A nanobody on a DUF2190 family protein: reading the interface one design at a time

Let me begin with an aspartate. It sat in a helix of the target, and in the starting model two arginines from the binder each formed a salt bridge with it. Around it lay a mostly small, uncharged surface of alanines and threonines, with a glutamate and two tyrosines close by. The question was which binder side chains suited that mixture.

The target was a DUF2190 family protein from Bacteroidota, and the sequence used may be only one domain of it. The binder was a nanobody, a single antibody domain that contacts its target mainly through three loops, CDR1, CDR2 and CDR3. Residues were numbered sequentially along each chain.

Target sequence: MAIADLTNEPNQVDTGNDSIVIVRNLDAVRGGRTLDVTGFTPEVIQAGHLIIKQTSNGEYKPMPISGSAYASLPAGHTYAGVLINTVLKSKPFAGIMTNGTVNDVAGPYPVTSAMKTAIDATEGLYITFRAD

Starting nanobody: QVQLVESGGGSVQAGGSLRLSCAASGYFSSIRHIAWFRQAPGKGDERVAVIVVADGYTNYADSVKGRFTISQDNAKNTVYLQMNSLKPEDTALYYCASRLGGSYHRDYDNWGQGTQVTVSS

Predicted structure:
């Protein structure tokens, strides 16, 4: 590694992993969005996290998690994109990618085949999950 | 291969309802999602609704949100489009299309012939 390797330090992961997970960002939600983090337990929301939108009010949220996986998509929500840059839950101003490429093996939680199919079906999303 | 047959079109007054059916034959279990498209005179094709066959995830065009509902009956290999509060601008040829699993291209693989919906004032 050409950099000073602090191996698995959160700070290195916070900035370096964003560009590893987000391979190509072609389009995003303009101006970013503050995420509704109600009920989201981790203090850090990592790049590559799936972002959903509540259809009734337009609020953007991190996809809920259960243990080491994403939970079920809550009723009344659609997929809205992928978090571009790691954010703190205390400052959840998010860049949300709508068109681009994600490193399928580097993200914070596995994206299942079913989730990929639903994302592919979602109007305005053009996200490719590429394993390297 | 997969064959798609639409039915349920017809004429209705504004404010009325129709239910379209898209019956699929062949490899239904190979289908990732089924969508309803419409083509109105002087307009390009519009995807109005889509359903992911495996888990029932749906997505709608803004023009039909809250009025149209896509659903499926996997026992009958059939997808429905319930169209409520119809407006004259909903007048179009409605057709369904399917996208199979394992495909790298983004185009829909199979297309029905369509069923006409006419909404009068």
């Amino acid at each position: 590694m050409a950099i000073a390797d602090l191996t698995n330090e959160p700070n290195q992961v916070d900035t370096g992993n964003d560009s590893i997970v987000i391979v190509r960002n072609l389009d995003a939600v303009r101006g970013g969005r503050t995420l509704d983090v109600t009920g989201f337990t981790p203090e850090v929301i990592q790049a590559g996290h799936l972002i959903i939108k509540q259809t009734s009010n337009g609020e953007y949220k991190p996809m809920p998690i259960s243990g080491s996986a994403y939970a079920s998509l809550p009723a009344g929500h659609t997929y809205a994109g992928v978090l571009i840059n790691t954010v703190l839950k205390s400052k959840p101003f998010a860049g949300i990618m709508t068109n681009g490429t994600v490193n399928d093996v580097a993200g914070p939680y596995p994206v299942t085949s079913a989730m990929k199919t639903a994302i592919d079906a979602t109007e305005g999303l053009y996200i490719t999950f590429r394993a390297d | 291969q997969v064959q798609l047959v639409e039915s349920g079109g017809g004429s209705v007054q504004a404010g009325g309802s129709l239910r379209l059916s898209c019956a699929a034959s062949g490899y239904f279990s190979s289908i990732r999602h089924i969508a309803w498209f419409r083509q109105a005179p002087g307009k390009g094709d519009e995807r109005v609704a889509v359903i992911v066959v495996a888990d029932g995830y749906t997505n709608y065009a803004d023009s039909v949100k809250g009025r149209f509902t896509i659903s499926q009956d996997n026992a009958k290999n059939t997808v429905y489009l319930q169209m409520n509060s119809l407006k004259p601008e909903d007048t179009a040829l409605y057709y369904c299309a399917s996208r199979l699993g394992g495909s790298y291209h983004r185009d829909y693989d199979n297309w029905g012939q369509g069923t006409q919906v006419t909404v009068s004032s």

The structures and the binding outcomes described here were all computed; nobody measured them at the bench.

In the starting model, the binder's Arg99 and Arg106, both in CDR3, formed the salt bridges with target Asp120. Arg47, in the framework, paired with target Glu123 and hydrogen-bonded to the backbone of Ala121. CDR2 supplied Val50, Val52, Tyr57 and Asn59, while CDR1 supplied Arg32 and His33. This was the first baseline. Each design was compared with the baseline of its moment, and replaced it only if predicted to bind more tightly.

The first design carried two CDR2 mutations, Val52 to Ala and Tyr57 to Phe. Val52 had rested against target Thr117. Tyr57 had packed against Leu73, Thr78, Tyr79 and Ala118, with hydrogen bonds to the backbone of Tyr79 and to Thr122. The design was predicted to bind more weakly, so the baseline stayed. The model gave no reliable placement for the new side chains. A likely factor was that phenylalanine kept the ring but lost the hydroxyl, though the smaller alanine may also have contributed.

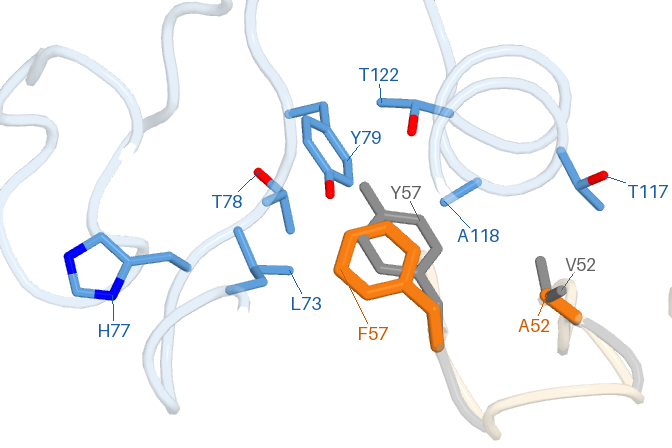
Close-up of Val52 to Ala and Tyr57 to Phe on the earlier design's pose, with old side chains gray, new ones orange and target residues blue, including Thr117, Tyr79 and Thr122. Here and below, any dashes link polar atoms that lie close in one sampled model; the text goes by what most predictions agree on, which may be fewer bonds.

The second design combined His33 to Met in CDR1 with His105 to Gly and Arg106 to His in CDR3. His33 had packed on target Ala121, His105 had made no lasting contact, and Arg106 had held its salt bridge to Asp120 while leaning on Tyr126. This design was predicted to bind more tightly and became the new baseline. Met33 still packed on Ala121, Gly105 only grazed Asp120, and His106 made no steady contact. Methionine's flexible, nonpolar side chain probably suited the alanine, but the three mutations were never separated.

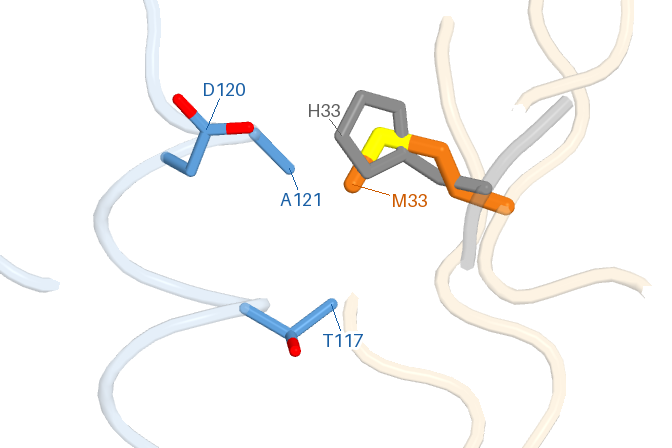
Close-up of His33 to Met, with target Thr117, Asp120 and Ala121 drawn.

Next came Arg32 to Asp in CDR1 with Ala54 to Glu in CDR2. In the new baseline, Arg32 both hydrogen-bonded to and packed on target Thr117, while Ala54 touched nothing steadily. The prediction was weaker binding, and the baseline held. The nanobody settled in a different pose, in which neither Asp32 nor Glu54 kept a stable contact. Two added acids facing a target surface that already contained Asp120 and Glu123 may have been unfavorable.

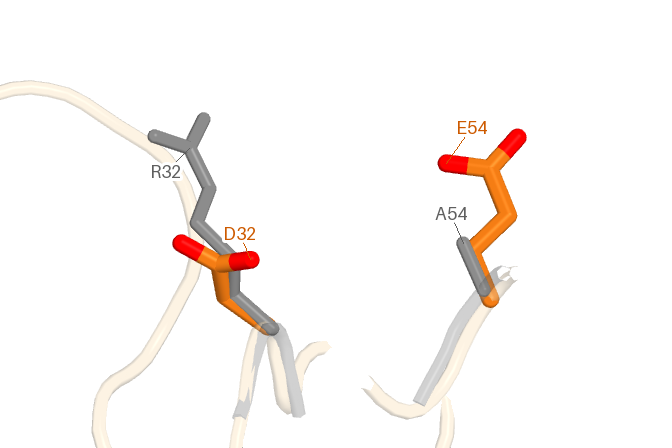
Close-up of Arg32 to Asp and Ala54 to Glu, with the old binder laid onto the new pose and no target residue near enough to be drawn.

The following design used the same two mutations and added Val53 to Lys, also in CDR2. Arg32 again had its contacts with Thr117 to lose; Val53 and Ala54 had none that lasted. This version was predicted to bind far more weakly and was not carried forward. No dependable pose emerged, so there were no new contacts to interpret. The lysine brought a positive charge, yet the contacts did not explain why the combination fared so badly.

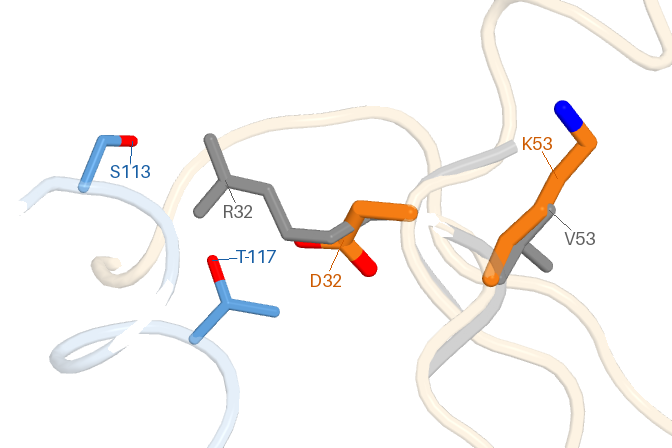
Close-up of Arg32 to Asp and Val53 to Lys on the earlier design's pose, with target Ser113 and Thr117 drawn.

Another design paired Arg32 to Asp with Ser29 to Asp, both in CDR1. Ser29 had made no steady contact, so the known interaction at stake was once more Arg32 with Thr117. Predicted binding was far weaker, leaving the baseline in place. The model could not position the new residues with confidence. As before, two extra negative charges near an acidic site were a plausible burden.

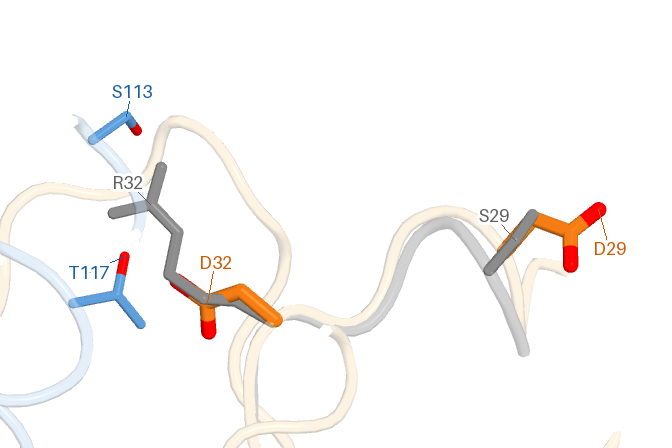
Close-up of Arg32 to Asp and Ser29 to Asp on the earlier design's pose, with target Ser113 and Thr117 drawn.

Then came Arg32 to Gln and, in CDR3, Arg99 to Leu. The first residue had touched Thr117; the second had formed the salt bridge with Asp120. The design was predicted to bind far more weakly, and the baseline did not move. The new contacts could not be resolved. Leucine has no charge and could not have replaced that salt bridge, which probably mattered, although the glutamine changed at the same time.

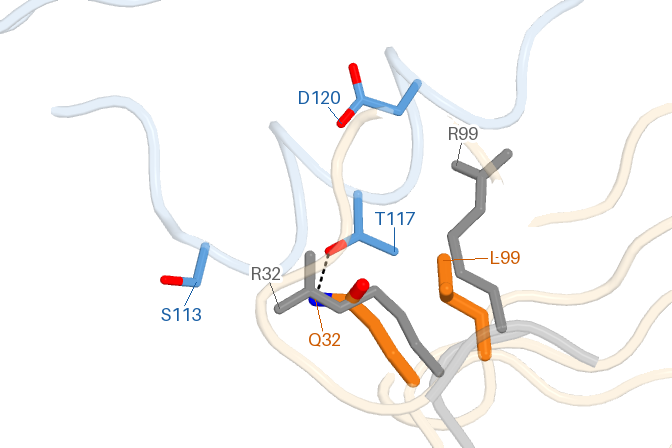
Close-up of Arg32 to Gln and Arg99 to Leu, with target Ser113, Thr117 and Asp120 drawn.

A related design carried Arg32 to Ser, Arg99 to Gln and Tyr104 to Glu. The two arginines had the roles just described, and Tyr104, in CDR3, had no steady partner. Again the prediction was far weaker binding, and the baseline remained. No trustworthy interface was available to inspect. Glutamine is polar but uncharged, so losing the pairing with Asp120 was again a reasonable suspect.

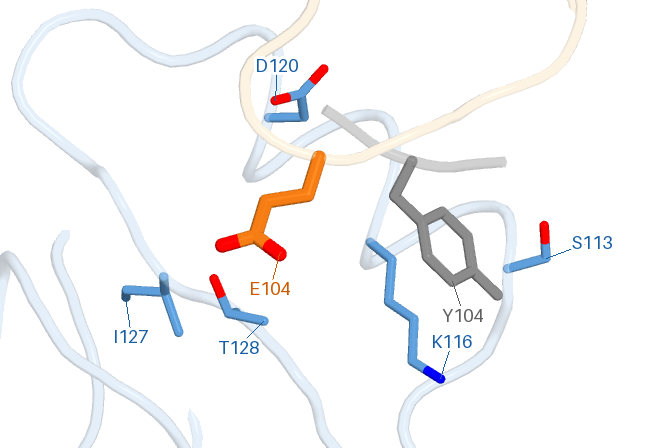
Close-up of Tyr104 to Glu on the earlier design's pose, with target Ser113, Lys116, Asp120, Ile127 and Thr128 drawn.

Attention moved to the end of CDR2 with Asn59 to His, alongside Tyr104 to Leu. Asn59 had packed on target Thr122 and hydrogen-bonded to the backbone of Glu123; Tyr104 still had no lasting contact. The design was predicted to bind far more weakly and was set aside. Where the new side chains would sit remained uncertain. Histidine is bulkier than asparagine, and may have fitted poorly where the smaller side chain had served.

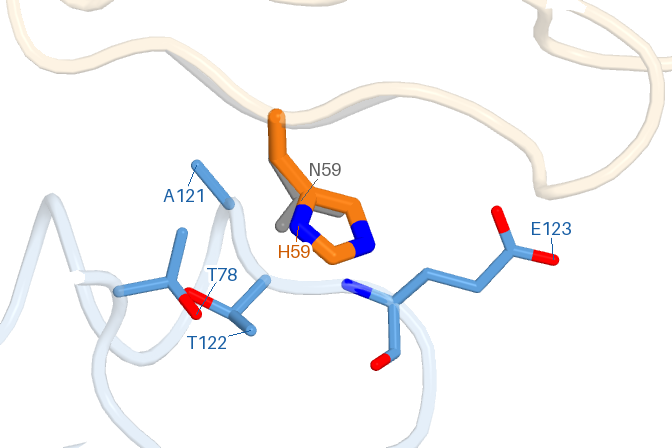
Close-up of Asn59 to His on the earlier design's pose, with target Thr78, Ala121, Thr122 and Glu123 drawn.

The next mutations were Tyr57 to Gln, Tyr104 to His and Gly105 to Ser. Tyr57 had kept its broad packing and both hydrogen bonds, and in this baseline it also packed on Ala121. Tyr104 had no steady contact, and Gly105 merely skimmed Asp120. Binding was predicted to be far weaker, so the baseline stood. The model offered no firm contacts for the replacements. Glutamine retained polarity but gave up the aromatic ring, a likely loss against so many neighbors.

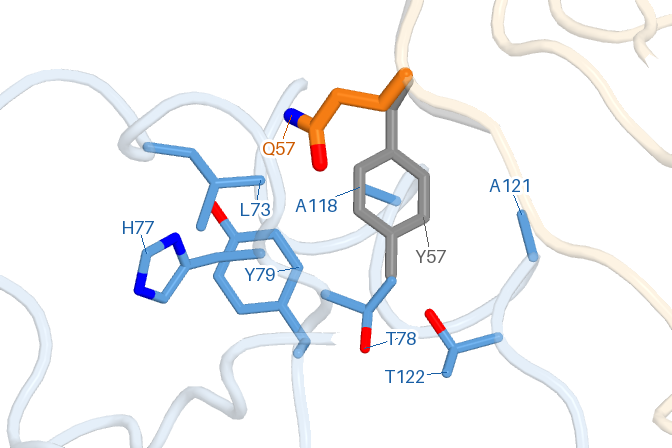
Close-up of Tyr57 to Gln on the earlier design's pose, with target Leu73, His77, Thr78, Tyr79, Ala118, Ala121 and Thr122 drawn.

Two other CDR2 positions followed: Val50 to Leu and Thr58 to Gln. Val50 had packed on target Ala121, and Thr58 had just brushed Thr78. This design, too, was predicted to bind far more weakly, and the baseline was kept. Its pose was not reliable enough to show replacement contacts. Both new side chains were larger, and that added size may have been hard to accommodate.

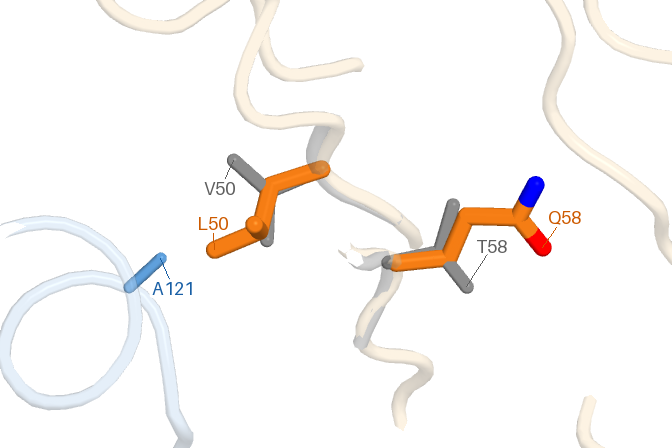
Close-up of Val50 to Leu and Thr58 to Gln on the earlier design's pose, with target Ala121 drawn.

Val50 to Leu returned with Asn59 to Phe and Tyr104 to Trp. The original residues had packed on Ala121, held Thr122 and the Glu123 backbone, and stayed clear of steady contact, respectively. The outcome was far weaker predicted binding, with no change of baseline. Once more, no clear interface could be read. Phenylalanine could not supply the side-chain hydrogen bond that asparagine had made, but three changes together left the blame unassigned.

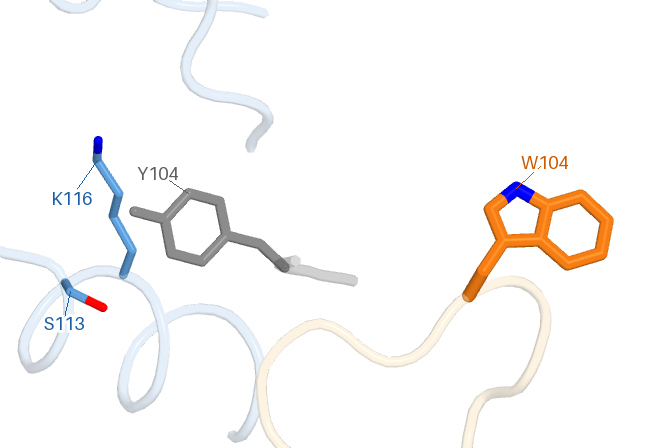
Close-up of Tyr104 to Trp on the earlier design's pose, with target Ser113 and Lys116 drawn.

A further triple combined Arg32 to Leu, Tyr57 to Asn and Arg99 to His. It altered the contact with Thr117, the wide tyrosine contact and the salt bridge to Asp120 all at once. The design was predicted to bind far more weakly, and the baseline survived. The new arrangement could not be placed confidently. Asparagine is much smaller than tyrosine and has no ring, so lost packing was one probable contributor among several.

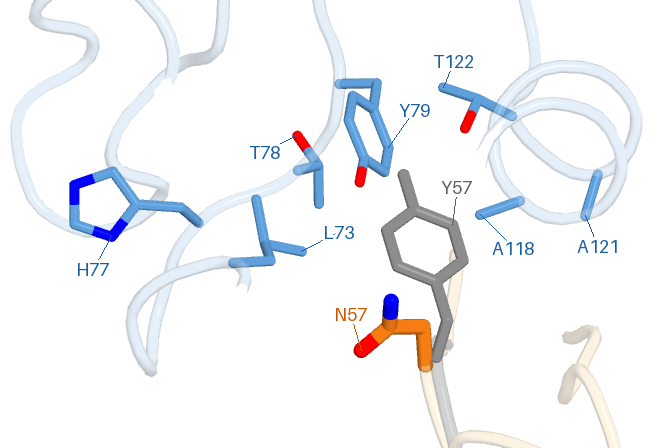
Close-up of Tyr57 to Asn on the earlier design's pose, with target Leu73, His77, Thr78, Tyr79, Ala118, Ala121 and Thr122 drawn.

Asn59 to Phe was also tried with Gly105 to Asn. Asn59 had its packing on Thr122 and its hydrogen bond to the Glu123 backbone; Gly105 had only a faint contact with Asp120. Predicted binding fell far below the baseline, which was retained. The model left the new contacts unsettled. The loss of asparagine's polar group was a sensible explanation, though Asn105 could not be excluded.

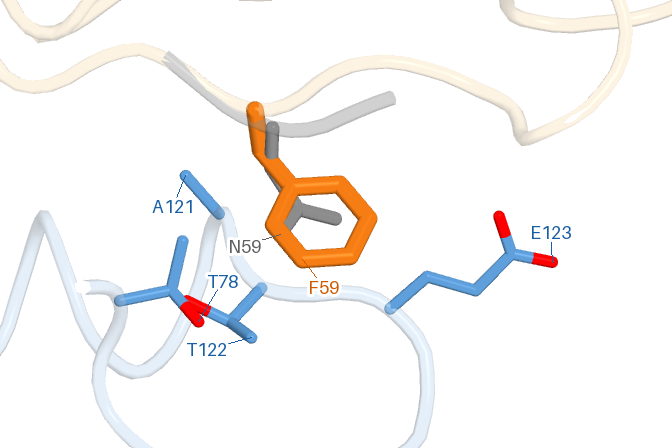
Close-up of Asn59 to Phe, with target Thr78, Ala121, Thr122 and Glu123 drawn.

Tyr57 to Ile came next, together with Tyr104 to Ala. Tyr57 had the same packing and hydrogen bonds as before, while Tyr104 had no steady contact. The pair was predicted to bind far more weakly, so the baseline was unchanged. No convincing pose was found. Isoleucine is nonpolar but has neither a ring nor a hydroxyl, and probably could not cover both of tyrosine's roles.

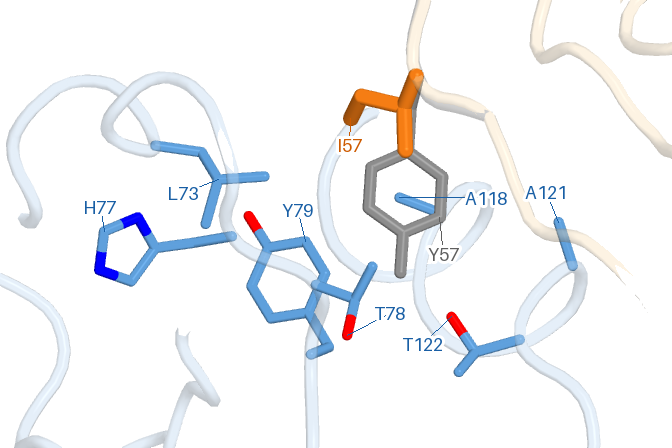
Close-up of Tyr57 to Ile on the earlier design's pose, with target Leu73, His77, Thr78, Tyr79, Ala118, Ala121 and Thr122 drawn.

Another design joined Arg32 to Asp with Asp55 to Asn in CDR2. Arg32 had hydrogen-bonded to and packed on Thr117, and Asp55 had lightly touched Ala114. This one was predicted to bind far more tightly and became the baseline. Asp32 packed on Thr117, while Asn55 lightly touched Ala114, Met115 and Ala118. Met33 now also reached Thr117 and Asp120, and Val52 added Ala118. Asparagine removed one negative charge as Asp32 introduced another, which may have helped, but neither mutation was tested alone.

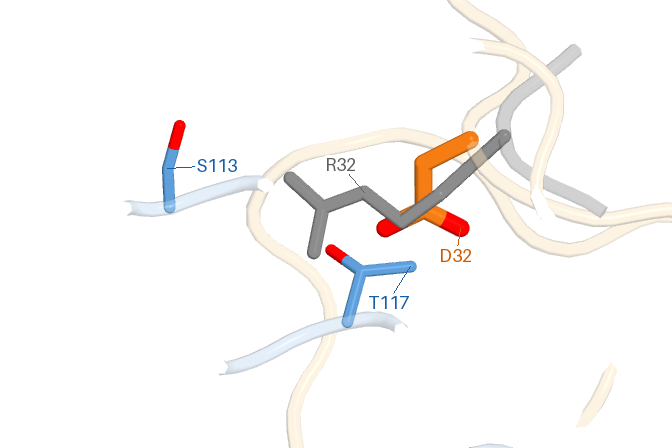
Close-up of Arg32 to Asp, with target Ser113 and Thr117 drawn.

That was the last design, and the best overall. It carried Arg32 to Asp, His33 to Met, Asp55 to Asn, His105 to Gly and Arg106 to His, and was predicted to bind far more tightly than the start. In its model, His106 hydrogen-bonded to the backbones of Asp120 and Leu125 and packed on Asp120 and Tyr126.

Final nanobody: QVQLVESGGGSVQAGGSLRLSCAASGYFSSIDMIAWFRQAPGKGDERVAVIVVANGYTNYADSVKGRFTISQDNAKNTVYLQMNSLKPEDTALYYCASRLGGSYGHDYDNWGQGTQVTVSS

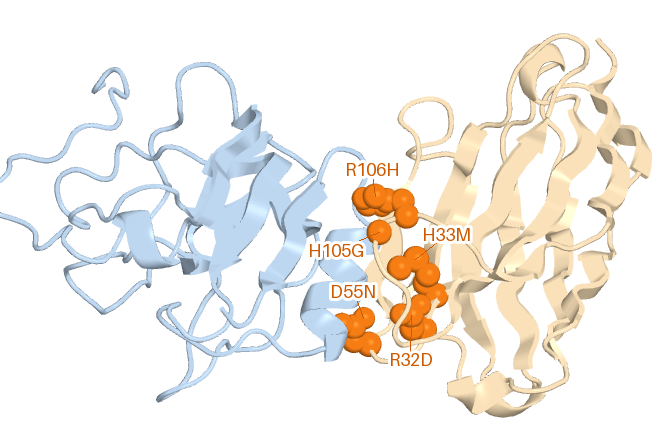
The whole final complex, with the target pale blue, the binder pale orange and the side chains that differ from the start shown as orange spheres.

So what did this target seem to want? The predictions favored keeping Tyr57, with both its ring and its hydroxyl: phenylalanine, glutamine, asparagine and isoleucine all appeared in weaker designs. They favored a positive charge at Arg99 for target Asp120, since leucine, glutamine and histidine fared poorly there, always in company. Compact Asn59 looked preferable to histidine or phenylalanine, and Val50 to the larger leucine. Arg47 kept its contacts with Ala121 and Glu123 throughout the successful designs, but was never tested.

At position 33, nonpolar methionine suited the small surface around Ala121. Position 32 depended on its company. Aspartate appeared in weaker designs when another acid was added, and in the best one when Asp55 became neutral. The cautious reading was to avoid piling up negative charge near Asp120 and Glu123. Tyr104 made no steady contact, yet every design that changed it was predicted to be weaker; because other mutations always came along, its own importance stayed open.